# Recognition of the CRTAM V-type domain by a nanobody

A loop tyrosine, offering both an aromatic face and a hydrogen-bonding hydroxyl, marks this site on the Ig-like V-type domain of human cytotoxic and regulatory T-cell molecule (CRTAM). The binder is a 122-residue nanobody. All structures and binding effects described here are computed, not measured.

Target sequence: SLTNHTETITVEEGQTLTLKCVTSLRKNSSLQWLTPSGFTIFLNEYPALKNSKYQLLHHSANQLSITVPNVTLQDEGVYKCLHYSDSVSTKEVKVIV

Starting nanobody: AVQLQASGGGFVQPGGSLRLSCAASGFTFSPYSMGWFRQAPGKEREFVSYIFPIGDSTYYEDSVKGRFTISRDNSKNTVYLQMNSLRAEDTATYYCAANRINRRRRLVDEYWGQGTQVTVSS

The predicted pose of the binder on its target:
């Protein structure tokens, strides 16, 4: 269950936050990172138009990793990685600045 | 102009039911994935449910599985959320969202509705 396994990352203000999402390899799958407010950061290699400070670090069939340079307190919160395949799985990362 | 207009919220006692609707206009509805999110006061917005444009692929947050059902009617450009066995913890503003990959522009097109209030209280 998701309730007991939220990863927590602490990052100092001004540093670069790295969010890494690694999954099992599945055919015809998609990966998506969401902000704490639920907005799409990336869906696969494609960014949403909002919040351009986010950068793609790596995308493959089983990995979506992104960076957030120059973090501020406003970047704090729970980010979610959704893996769409024959089902959906979610990884949550709680970021403390 | 793009609009996602959510409706169907209200006051309901625990154990009751509500059906939310989200009517879309200003874009071609059928190729978009549609989702419901919710936000209680003082809390972050959280994923509730998602429905893909092709097939019957639906997805639910664990806390709502078995109680909520997402569906869509492309002829009416509308997505629905049937909420049964409601609990006090389901109290929130519910938002609908739409997104798709725009491969030509190499971007995600994403739109959000204004939300509808659901209050579950005795």
């Amino acid at each position: 269950s998701l309730t007991n396994h939220t990863e927590t990352i602490t990052v100092e203000e001004g540093q670069t936050l790295t969010l890494k999402c690694v999954t099992s390899l599945r055919k015809n799958s998609s990966l998506q990172w969401l902000t704490p407010s639920g907005f799409t950061i990336f869906l696969n290699e494609y960014p949403a138009l909002k919040n351009s400070k986010y950068q793609l670090l790596h995308h493959s069939a089983n990995q979506l990793s992104i960076t957030v340079p120059n973090v501020t307190l406003q970047d704090e919160g729970v980010y979610k990685c959704l893996h769409y395949s024959d089902s959906v799985s979610t990884k949550e990362v709680k970021v403390i600045v | 102009a793009v609009q996602l207009q959510a409706s169907g919220g209200g006051f309901v006692q625990p154990g009751g039911s509500l059906r939310l609707s989200c009517a879309a206009s200003g874009f071609t509805f059928s190729p978009y994935s549609m989702g419901w999110f919710r936000q209680a006061p003082g809390k972050e917005r959280e994923f509730v449910s998602y429905i893909f444009p092709i097939g019957d692929s639906t997805y639910y947050e664990d806390s709502v599985k078995g109680r909520f059902t997402i569906s869509r009617d492309n002829s009416k450009n509308t997505v629905y959320l049937q909420m049964n066995s409601l609990r006090a913890e389901d109290t929130a503003t519910y938002y609908c969202a739409a997104n798709r990959i725009n491969r030509r522009r190499r971007l995600v097109d994403e739109y959000w509705g204004q939300g509808t209030q659901v209050t579950v209280s005795s």

Numbering is sequential along each chain and follows no antibody scheme. Initially, the binder's CDR3 gathers around target Tyr46, its CDR2 rests against target Tyr84, and its framework meets the target's Pro36 to Phe39 stretch.

## 1. p.Tyr59Ser

My read on p.Tyr59Ser, in CDR2, is a loss in predicted affinity. The tyrosine lies against target Tyr84, Ser87 and Val88 and hydrogen-bonds to the Ser85 backbone. Serine reaches only Val88, through packing and a backbone hydrogen bond. New contacts elsewhere apparently cannot replace the ring, and the starting sequence remains the working design.

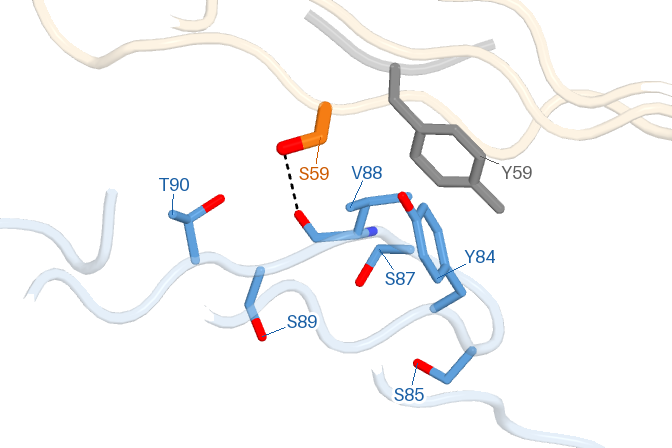
The p.Tyr59Ser site, with the old side chain gray, the new one orange, and target residues including Tyr84, Ser85 and Val88 blue. Dashes in these pictures mark polar contacts in a single prediction; a bond that most other predictions lack is treated as absent in the text.

## 2. p.Arg106Met

The p.Arg106Met candidate, altered in CDR3, shows poorer predicted binding and is set aside. Both side chains lean on target Tyr46, so the difference may lie in arginine's positive charge, which suits an aromatic neighbour.

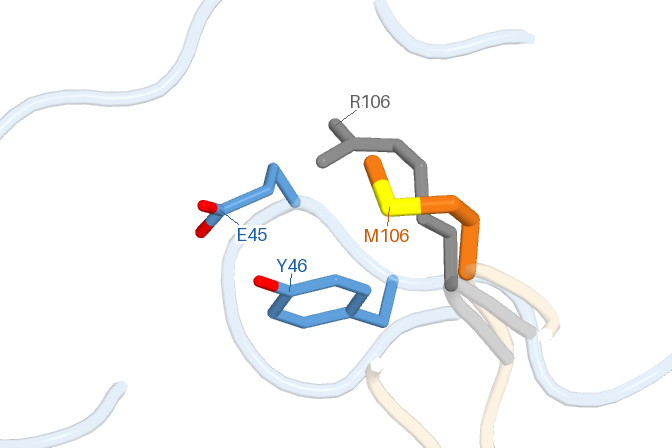
The p.Arg106Met site beside target Glu45 and Tyr46.

## 3. p.Leu107Phe

In CDR3, p.Leu107Phe greatly strengthens predicted binding. Leucine touches only target Pro47, whereas phenylalanine extends along Pro47, Ala48, Leu49 and Lys50. Binder Glu44 also gains a salt bridge to target Lys80. Broader coverage of the loop plausibly helps in this setting, and the mutation enters the working design.

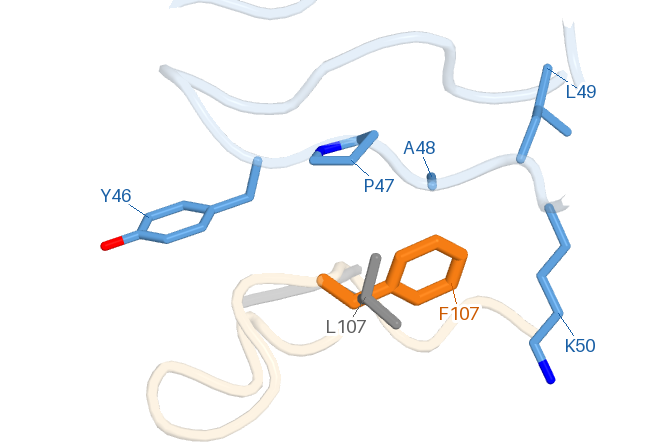
The p.Leu107Phe site against target Tyr46 through Lys50.

## 4. p.Tyr59Leu

For p.Tyr59Leu, my read is a large loss in predicted affinity. Leucine contacts target Leu82 and Val88 but gives up Tyr84, Ser87 and the hydrogen bond to Ser85, and the binder shifts position. Tyrosine, which is kept, may anchor CDR2 by combining a ring with a hydroxyl.

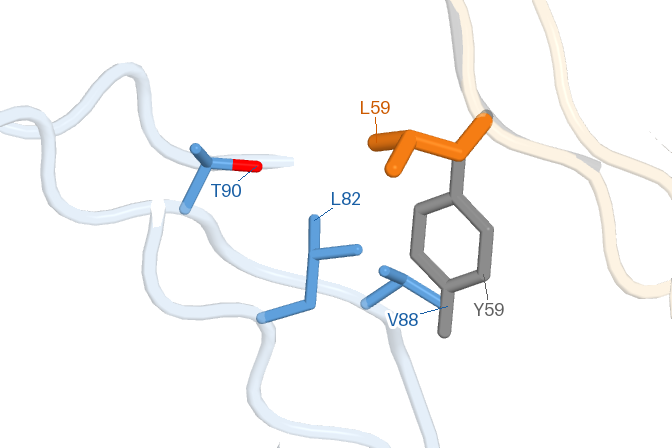
The p.Tyr59Leu site near target Leu82, Val88 and Thr90, with the old binder laid onto the new pose.

## 5. p.Phe107Val

The p.Phe107Val variant shows much poorer modelled binding. Valine only grazes target Tyr46 and Pro47, and binder Glu44 loses its salt bridge. This short, β-branched side chain seems unable to reach along the loop, so phenylalanine stays.

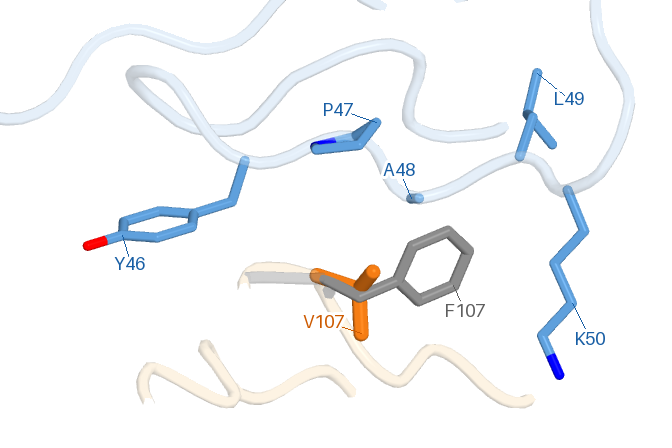
The p.Phe107Val site with target Tyr46 through Lys50.

## 6. p.Phe107Tyr

The mutation p.Phe107Tyr weakens predicted binding and is dropped. Tyrosine holds target Pro47 and Lys50 but releases Ala48 and Leu49, while binder Val108 leaves target Leu43. In this background, the added hydroxyl may unsettle the ring's fit.

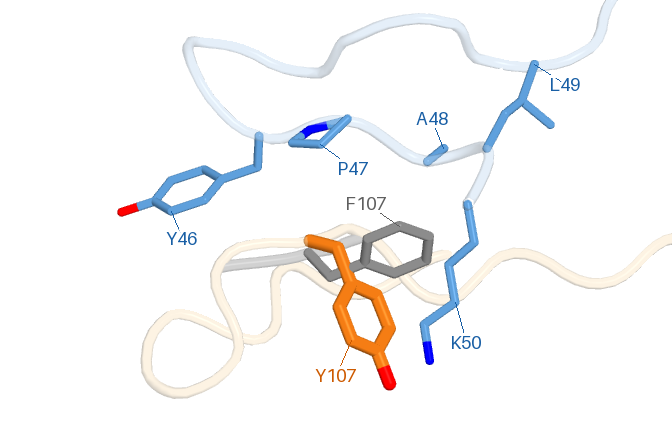
The p.Phe107Tyr site beside target Tyr46 through Lys50.

## 7. p.Arg106Met

Here is my read on p.Arg106Met, now next to binder Phe107: probably a loss in predicted affinity. Methionine again preserves packing with target Tyr46, while binder Phe47 loses touch with target Val88. Though uncertain, the result agrees with the earlier preference for arginine, which remains.

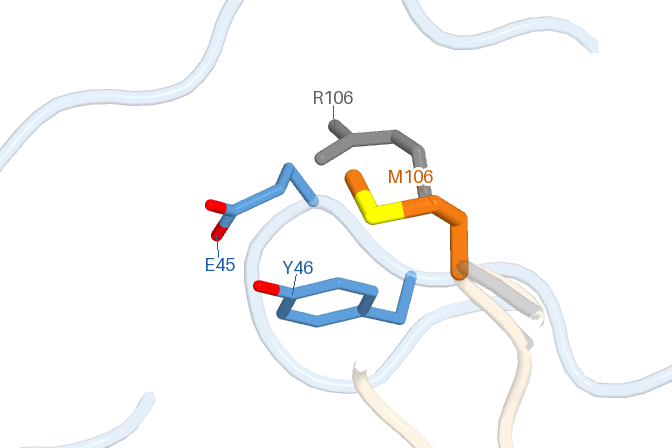
The p.Arg106Met site with target Glu45 and Tyr46.

## 8. p.Arg106Tyr

The p.Arg106Tyr candidate shows far poorer computed binding and is discarded. Arginine's packing against target Tyr46 gives way to glancing contact with Tyr46 and Pro47, and binder Glu44 parts from target Val78 and Lys80. A rigid ring apparently fits less well here than a flexible chain.

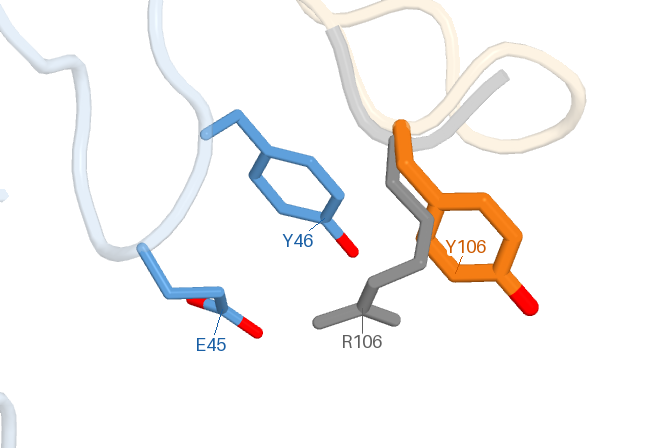
The p.Arg106Tyr site near target Glu45 and Tyr46.

## 9. p.Phe107Trp

Introducing p.Phe107Trp sharply weakens predicted binding, so phenylalanine is retained. Tryptophan covers the same target stretch, Pro47 to Lys50, and its own contacts do not explain the loss. Binder Val108 separates from target Leu43, hinting that the bulkier ring disturbs its neighbour.

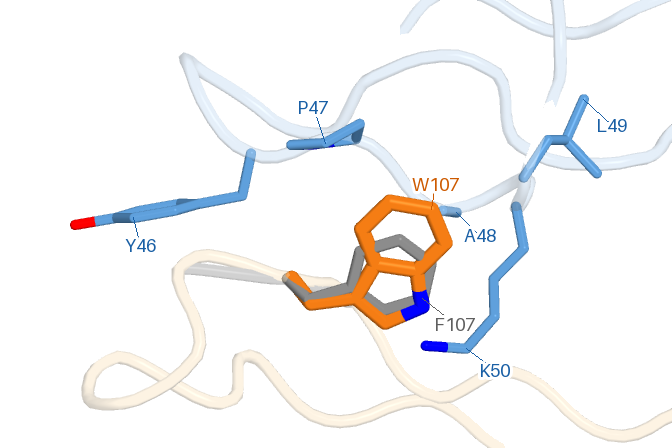
The p.Phe107Trp site against target Tyr46 through Lys50.

## 10. p.Phe107Thr

I read p.Phe107Thr as a large loss in expected affinity. Coverage of the target loop dwindles to a brush with Tyr46 and Pro47, and the binder moves. Threonine shares valine's short, branched shape, suggesting a common lack of reach. The working design is unchanged.

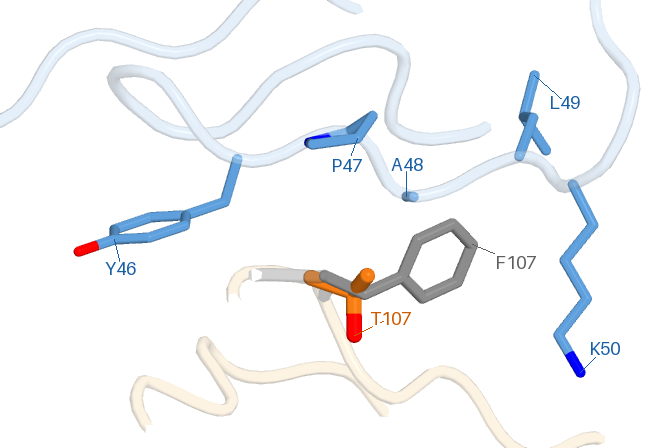
The p.Phe107Thr site with target Tyr46 through Lys50.

## 11. p.Ser57Arg

The p.Ser57Arg variant, in CDR2, shows slightly better predicted binding. Serine has no stable partner, whereas arginine hydrogen-bonds to the target backbone at Asn28 and Ser85. Its length presumably brings hydrogen-bond donors within reach of loop carbonyls. The mutation is carried forward.

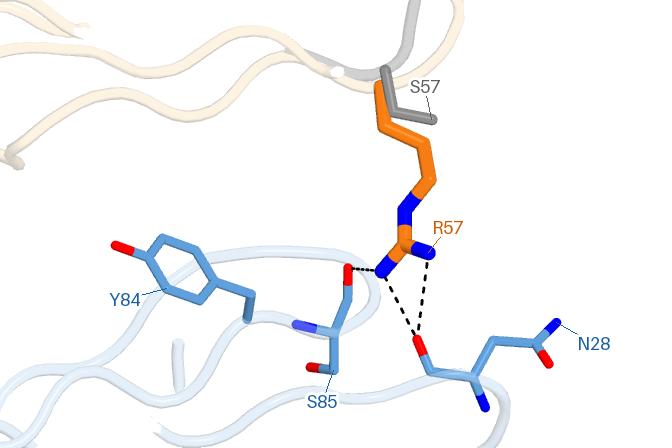
The p.Ser57Arg site near target Asn28, Tyr84 and Ser85.

## 12. p.Pro31Ser

In CDR1, p.Pro31Ser leaves modelled binding essentially unchanged. Neither residue makes lasting contact with the target, which probably accounts for the indifference. Proline stays.

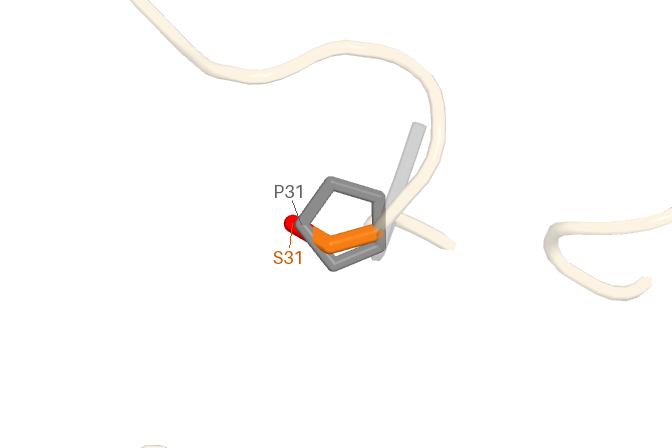
The p.Pro31Ser site, with no target residue close enough to draw.

## 13. p.Glu110Ser

My read on p.Glu110Ser, in CDR3, is a steep loss in predicted affinity. Glutamate rests against target Thr40 and hydrogen-bonds to its side chain and backbone. Serine merely skims Thr40 and Ala48, and binder Arg103 loses its hydrogen bond to target Tyr46. Glutamate is kept, its carboxylate apparently serving as an anchor that serine is too short to supply.

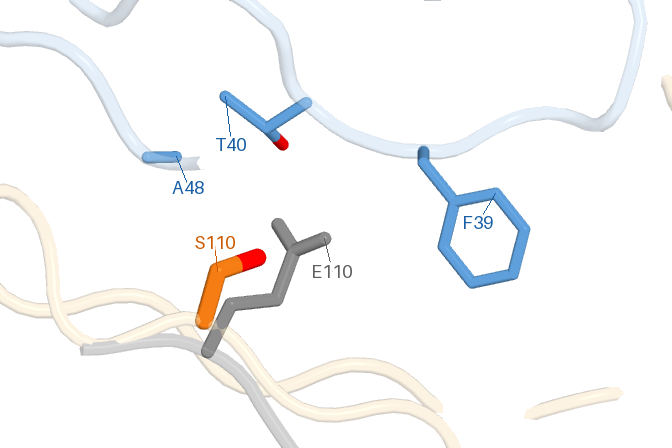
The p.Glu110Ser site with target Phe39, Thr40 and Ala48.

## 14. p.Phe52Arg

The p.Phe52Arg candidate shows slightly better computed binding and becomes the working design. This CDR2 phenylalanine touches target Tyr84 in the starting complex, but by now neither it nor arginine has a persistent partner. The contacts do not explain the gain.

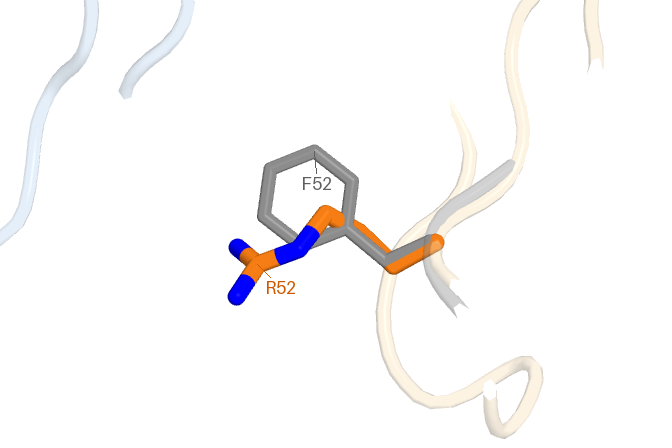
The p.Phe52Arg site, with no target residue near enough to show.

## 15. p.Phe107Tyr

With binder Arg52 and Arg57 present, p.Phe107Tyr leaves predicted binding about the same and is not adopted. Tyrosine again gives up target Ala48 and Leu49, and binder Glu44 loses its salt bridge. The earlier penalty therefore seems to depend on the surrounding sequence.

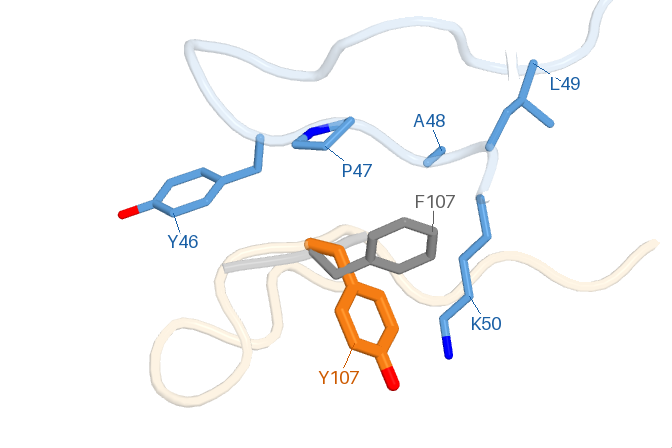
The p.Phe107Tyr site against target Tyr46 through Lys50.

## 16. p.Ile101Val

For p.Ile101Val, in CDR3, my read is no real difference in predicted affinity. Valine maintains the packing with target Leu43 and Tyr46, so isoleucine's extra carbon appears dispensable. Binder Glu44 again loses its salt bridge without evident cost. Isoleucine remains.

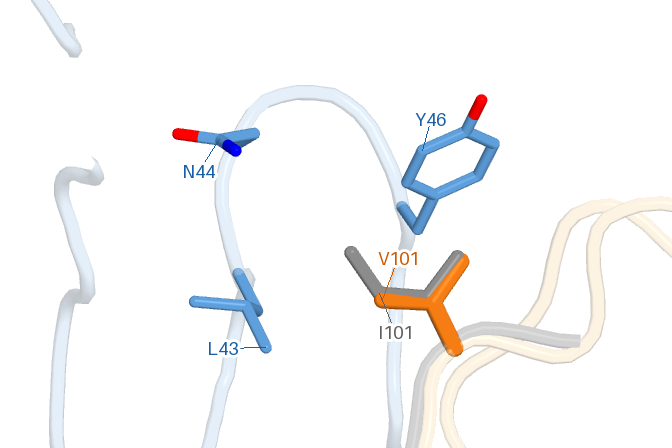
The p.Ile101Val site near target Leu43, Asn44 and Tyr46.

## 17. p.Phe107Met

The p.Phe107Met variant shows roughly unchanged modelled binding. Methionine releases target Leu49 but retains Pro47, Ala48 and Lys50, suggesting that a flexible hydrophobic chain can stand in for the ring. The working design keeps phenylalanine.

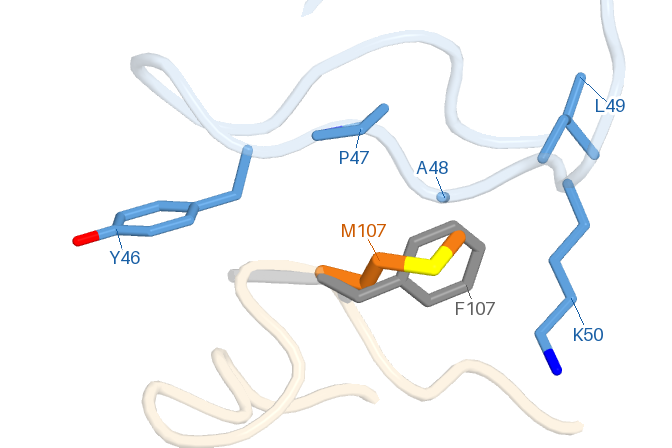
The p.Phe107Met site beside target Tyr46 through Lys50.

## 18. p.Phe107Leu

The reversion p.Phe107Leu leaves predicted binding much as it is, despite the large gain from the opposite mutation earlier. Leucine touches only target Pro47 and Lys50, but binder Arg57 gains packing and a backbone hydrogen bond with target Asp86, which may compensate. Phenylalanine is retained.

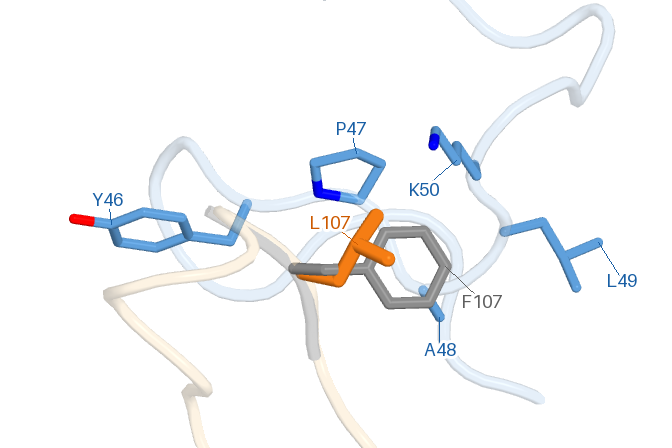
The p.Phe107Leu site with target Tyr46 through Lys50.

## The final design and the target's preferences

The best design overall is p.Phe52Arg + p.Ser57Arg + p.Leu107Phe. It is predicted to bind far better than the start, with a confidently modelled interface.

Final nanobody: AVQLQASGGGFVQPGGSLRLSCAASGFTFSPYSMGWFRQAPGKEREFVSYIRPIGDRTYYEDSVKGRFTISRDNSKNTVYLQMNSLRAEDTATYYCAANRINRRRRFVDEYWGQGTQVTVSS

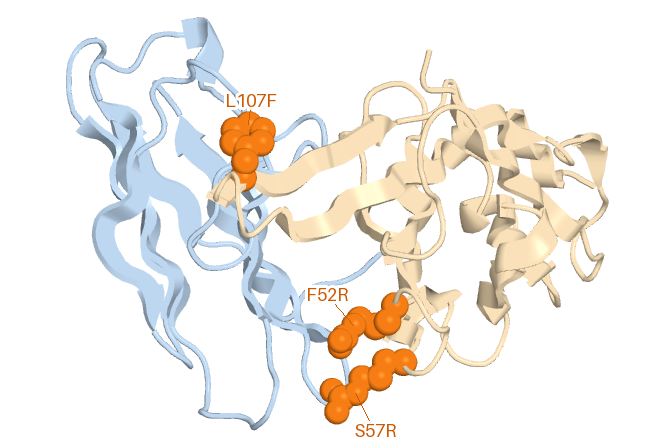
The whole final complex, with the target pale blue, the binder pale orange, and side chains differing from the start as orange spheres.

The predictions favor a CDR3 that covers the target's Leu43 to Lys50 segment. Binder Ile101, Arg103, Arg106 and Val108 surround target Tyr46, with valine tolerated at 101 and arginine preferred over methionine and especially tyrosine at 106. Binder position 107 suits a hydrophobic side chain of moderate size. Phenylalanine is the most dependable, although leucine, methionine and tyrosine match it once both CDR2 arginines are present. Short, β-branched valine and threonine and bulky tryptophan fare much worse, though they are examined only without those arginines.

Elsewhere, the predictions favor binder Glu110 hydrogen-bonded to target Thr40, and binder Tyr59 against the target's Tyr84 to Val88 stretch. They argue against serine at either position and leucine at 59. Arginines at binder positions 57 and 52 bring small predicted gains, the former reaching the target Ser85 backbone. Binder framework residues Glu44, Phe47 and Trp112, with Tyr50 in CDR2, complete the interface, but their side-chain preferences remain untested.